Researcher: Which surface does the antibody Fv cover on this TusA family sulfurtransferase from Candidatus Acidulodesulfobacterales?

The target is: MAEEKDLENEKPDEILDVVGEVCPNTELMAEKKLSKMKVGQVLEVYTDHEAAIENSFPSMLNKLKYPYYVIKTGPRKYTLKIRKTS

The starting design is: VH: QVQLQESGPGLVKPSETLSLTCTVSGGLVDDGISSWIRQPPGKGLEWIGYISRVGNTIYNPSLRSRVTISVDTSKNQFSLKLSSVTAADTAVYYCARRSTDEDIHYWVIDIWGQGTMVTVSS VL: DIQMTQSPSSLSASVGDRVTITCQASQDIDDDLNWYQQKPGKAPKLLIYDATNLLTGVPSRFSGSGSGTDFTFTISSLQPEDIATYYCQQDYNSLVTFGLGTKVDIK

Modeller: It covers a mostly helical face, with a nonpolar patch around Pro24 and Leu28 and charges from Glu27, Glu31, Lys32, Lys36 and Lys63. Antibody residues carry HC or LC, numbered sequentially along each chain; the rest are the target's. Every structure, gain, loss and tie here is computed, not measured.

Researcher: What does LC D32R do in CDR-L1?

Modeller: It is predicted to be harmful. LC Asp32 forms salt bridges with Lys32 and Lys36, while the arginine design has no reliable pose. A positive charge probably repels those lysines.

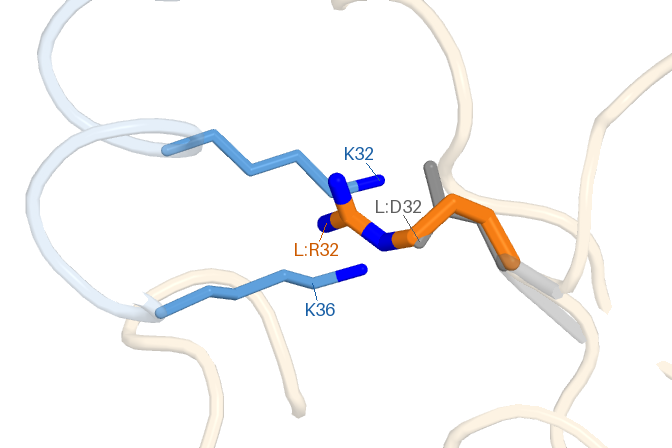
LC D32R laid onto the earlier pose near Lys32 and Lys36, with the old side chain gray, the new one orange and target residues blue. In every panel, a dashed line is a polar contact in that particular model; the description keeps to bonds found in a majority of the models.

Researcher: And HC I58Y, in CDR-H2?

Modeller: Predicted binding is reduced. HC Ile58 rests against Pro24 and Leu28. Tyrosine may be too bulky there, though its placement is uncertain.

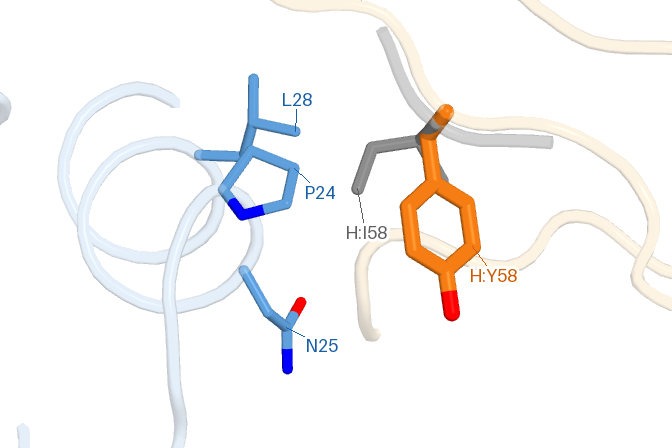
HC I58Y with Pro24, Asn25 and Leu28.

Researcher: How about HC V54L in the same loop?

Modeller: Predicted binding is essentially unchanged. Valine touches Lys63 and leucine touches Met60, apparently an even trade. The parent sequence keeps valine.

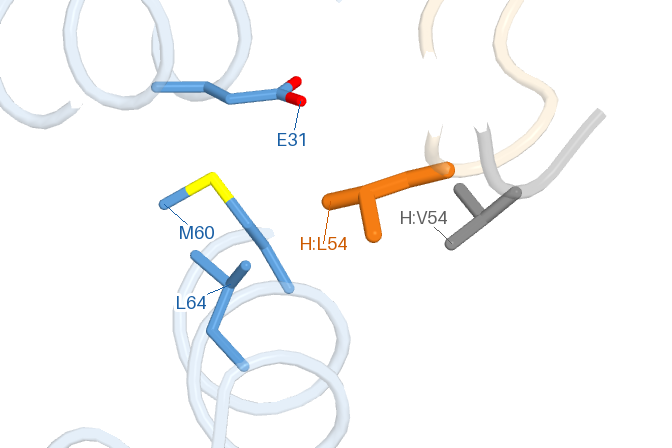
HC V54L near Glu31, Met60 and Leu64, with the old binder laid onto the new pose.

Researcher: What about HC I58V?

Modeller: It is predicted to be harmless, but offers no gain, so isoleucine stays. Valine loses Leu28 and only grazes Pro24, suggesting that this position tolerates a smaller side chain better than a large ring.

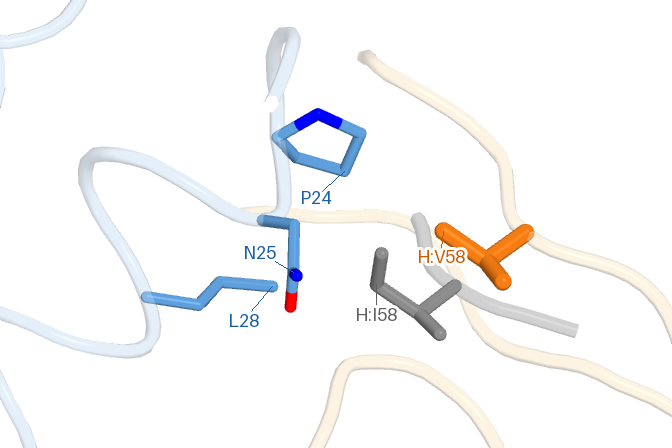
HC I58V with Pro24, Asn25 and Leu28.

Researcher: What happens with LC S94I, in CDR-L3?

Modeller: Predicted affinity increases, and this becomes the parent sequence. Isoleucine gives up serine's hydrogen bond to Asn25 but still lies against it, and LC Tyr92 gains a backbone hydrogen bond to Lys32. Nearby Leu28 and Met29 may suit a nonpolar neighbor.

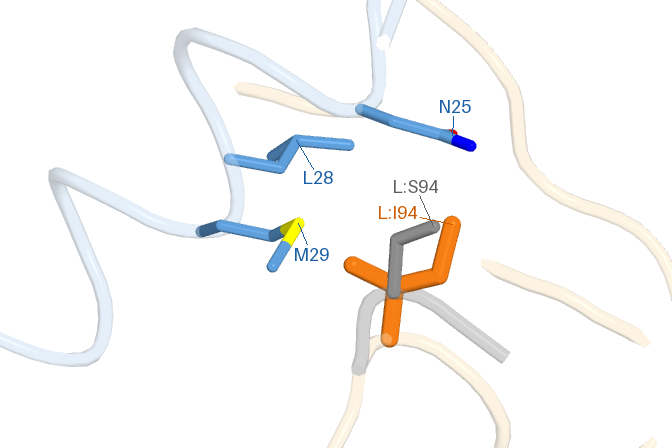
LC S94I with Asn25, Leu28 and Met29.

Researcher: And HC G32D, in CDR-H1?

Modeller: This design is predicted to bind more tightly and is carried forward. Glycine has no steady contact, and aspartate sits near the like-charged Glu31, which cannot explain a gain. The benefit may be indirect: HC Asp31 gains a salt bridge with Lys63 and HC Asn56 a hydrogen bond to Ser56, although the LC Tyr92 bond and a contact between HC Val54 and Met60 disappear.

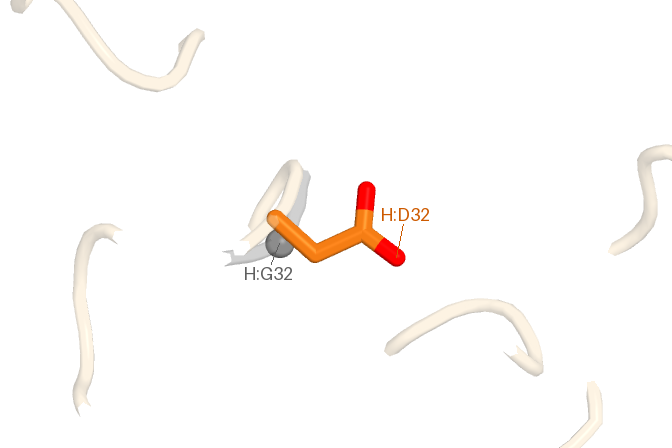
HC G32D, with the old binder laid onto the new pose and no target residue close enough to draw.

Researcher: What does HC V54F do?

Modeller: Predicted affinity decreases. Valine touches Ser59 in this parent sequence, whereas phenylalanine reaches Glu31, Met60, Lys63 and Leu64. The pose shifts, creating contacts elsewhere but separating HC Asp31 from Lys63 and HC Ile33 from Leu28. The ring seems to fit only by displacing the antibody.

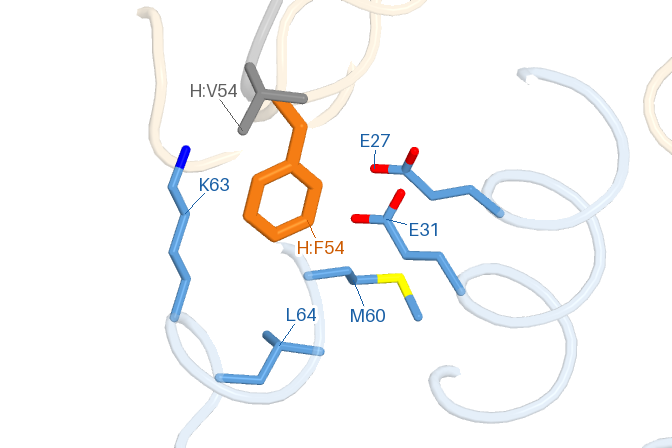
HC V54F near Glu31, Met60, Lys63 and Leu64, with the old binder laid onto the new pose.

Researcher: How does HC R98K fare in CDR-H3?

Modeller: The mutation is predicted to be harmful. HC Arg98 forms a salt bridge with Glu31, while lysine finds no steady partner, and the HC Asp31 and HC Ile33 contacts also go. Charge alone seems insufficient without arginine's reach and broad hydrogen-bonding tip.

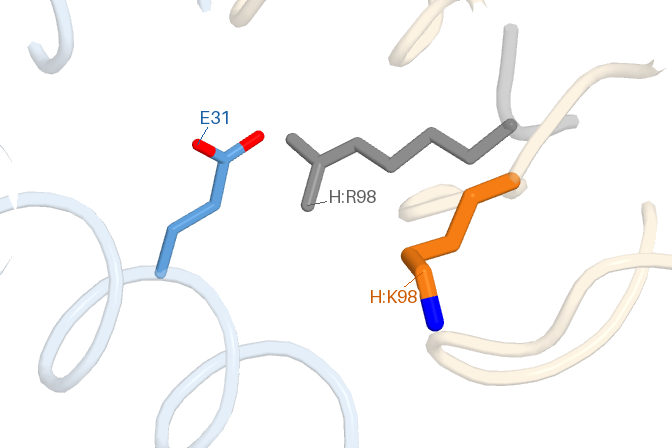
HC R98K with Glu31.

Researcher: And HC D31R, in CDR-H1?

Modeller: It is predicted to bind more weakly. The aspartate's salt bridge with Lys63 is lost, and arginine makes no lasting contact, plausibly because it shares that lysine's charge. HC Arg53 also leaves Lys63, and new packing by HC Val54 and HC His105 does not appear to compensate.

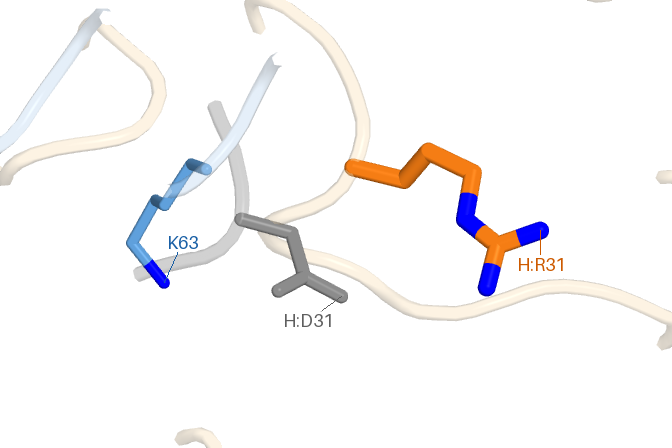
HC D31R with Lys63.

Researcher: What about HC W107H, in CDR-H3?

Modeller: Predicted binding is reduced. Tryptophan lies across Leu28 and Lys32, while histidine contacts and hydrogen-bonds to Glu31 instead. That bond probably cannot replace the larger ring's nonpolar coverage.

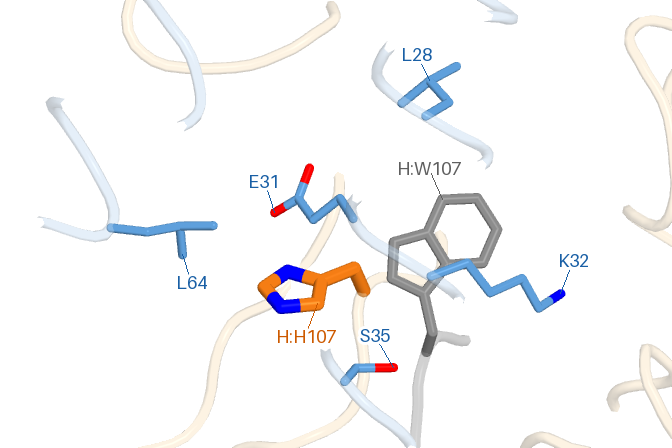
HC W107H with Leu28, Glu31 and Lys32.

Researcher: What happens with HC V54I?

Modeller: Predicted binding is improved, giving a new parent sequence. Where valine touches Ser59, isoleucine nestles among Glu27, Ser56, Ser59, Met60 and Lys63. The LC Tyr92 bond returns, though HC Asp31 loses Lys63, HC Ile33 loses Leu28 and HC Asn56 loses Ser56. Isoleucine extends valine while keeping its branch near the backbone, which may fit better than leucine or phenylalanine, although leucine is judged in an earlier parent sequence.

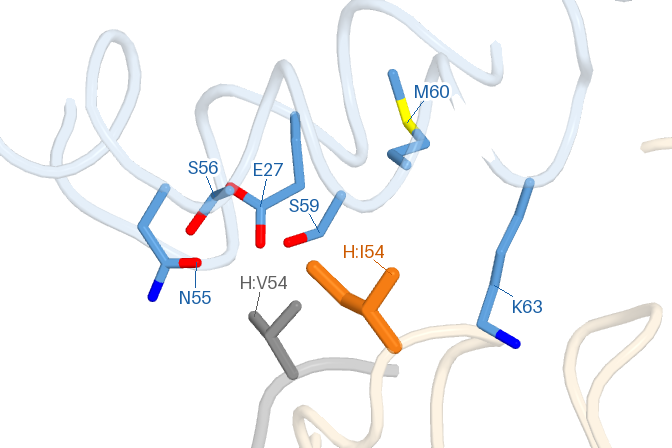
HC V54I with Glu27, Ser56, Ser59, Met60 and Lys63.

Researcher: And HC N56H, in CDR-H2?

Modeller: It is predicted to be helpful and joins the parent sequence. Both side chains lie against Pro24 and hydrogen-bond to Glu27, so the contacts do not explain the gain. Perhaps the flat ring covers proline better.

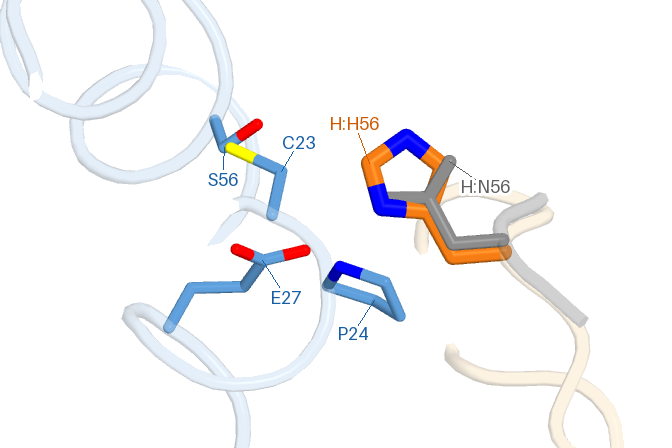
HC N56H with Pro24 and Glu27.

Researcher: How about HC S52L, in that loop too?

Modeller: Predicted affinity decreases sharply. Serine only brushes Leu28, while leucine presses on Glu27 and Leu28. It may crowd a tight space or bury the glutamate's charge.

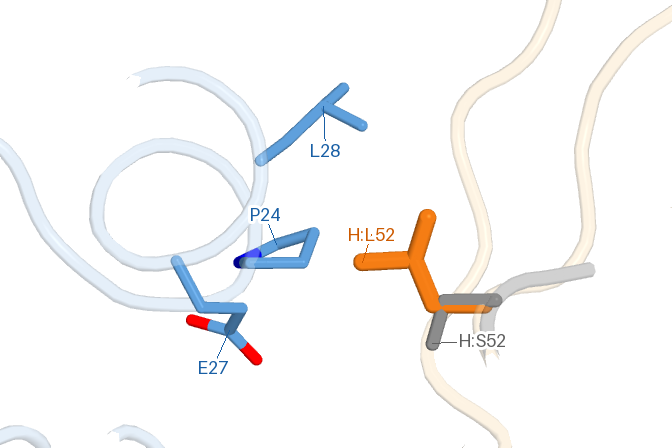
HC S52L with Pro24, Glu27 and Leu28.

Researcher: What does LC L55F do in CDR-L2?

Modeller: The design is predicted to bind more weakly. Neither side chain has a steady target contact, so the interface gives no direct explanation.

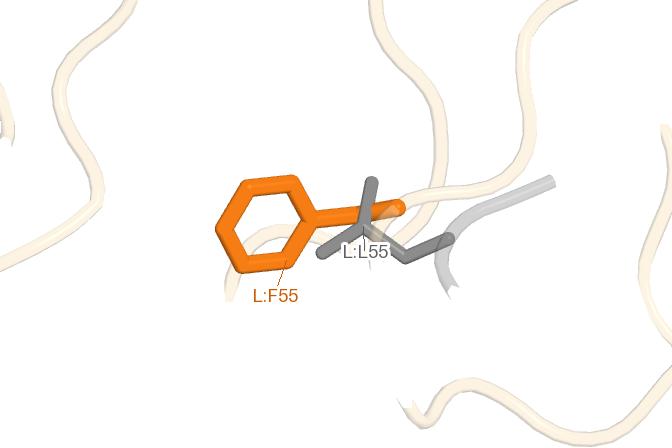
LC L55F, with no target residue close enough to draw.

Researcher: And HC W107K?

Modeller: It is predicted to be very harmful. Tryptophan here spans Leu28, Glu31 and Lys32, and with lysine no dependable pose emerges. As with histidine, losing the broad ring probably matters, and lysine may also repel Lys32.

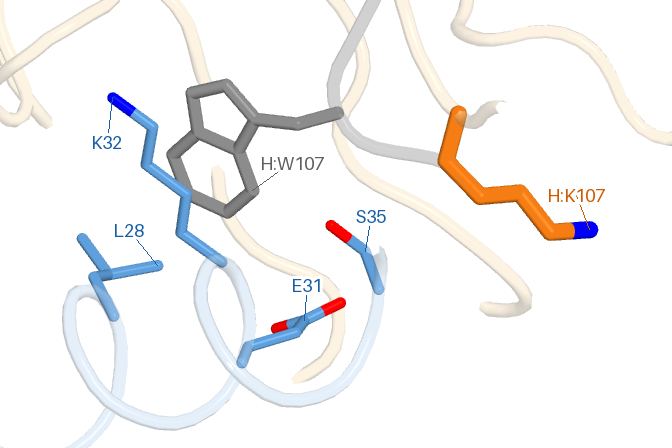
HC W107K laid onto the earlier pose near Leu28, Glu31 and Lys32.

Researcher: What about HC H105L, in CDR-H3?

Modeller: Predicted binding is reduced. Histidine skims Ser35 and Lys36, whereas leucine settles against Lys36 and Lys38. LC Asp31 loses its salt bridge with Lys36, which may outweigh the added packing.

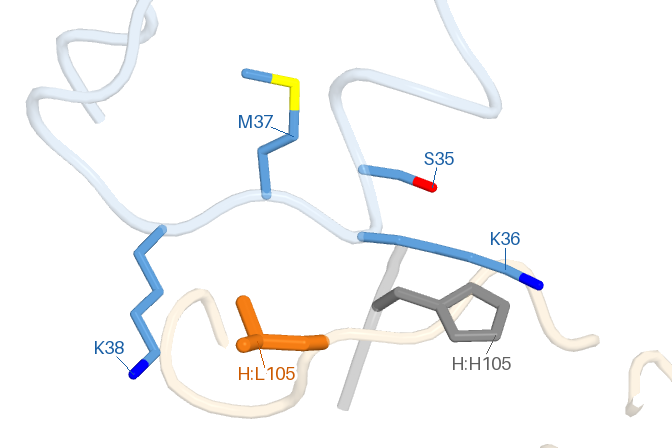
HC H105L with Ser35, Lys36 and Lys38.

Researcher: Which design comes out best overall?

Modeller: The one combining LC S94I with HC G32D, V54I and N56H. It is predicted to bind far more tightly than the start, with moderate confidence in the interface.

Its sequence is: VH: QVQLQESGPGLVKPSETLSLTCTVSGGLVDDDISSWIRQPPGKGLEWIGYISRIGHTIYNPSLRSRVTISVDTSKNQFSLKLSSVTAADTAVYYCARRSTDEDIHYWVIDIWGQGTMVTVSS VL: DIQMTQSPSSLSASVGDRVTITCQASQDIDDDLNWYQQKPGKAPKLLIYDATNLLTGVPSRFSGSGSGTDFTFTISSLQPEDIATYYCQQDYNILVTFGLGTKVDIK

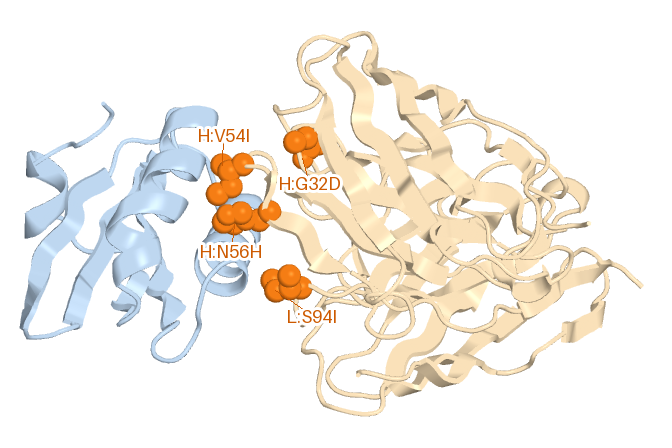
The final complex, with the target pale blue, the binder pale orange and side chains differing from the start as orange spheres.

Researcher: So what does this target want from a binder?

Modeller: The predictions favor complementary charges around a nonpolar center. LC Asp31, Asp32, Asp50 and Asp91 meet Lys32 and Lys36, HC Asp30 meets Lys63, and HC Arg53 and Arg98 meet Glu31. HC Asp32 is a favored exception, despite its like-charged neighbor.

For packing, they favor the broad ring of HC Trp107 over Leu28, isoleucine at HC 54 beside Met60, and isoleucine or valine at HC 58 near Pro24. LC Ile94 ends up against Leu28 and Met29, while HC His56 covers Pro24 and bonds to Glu27.

They argue against positive charges facing the target's lysines, large rings at HC 54 or 58, leucine in place of the small HC Ser52, and extra packing that costs a salt bridge to Lys36.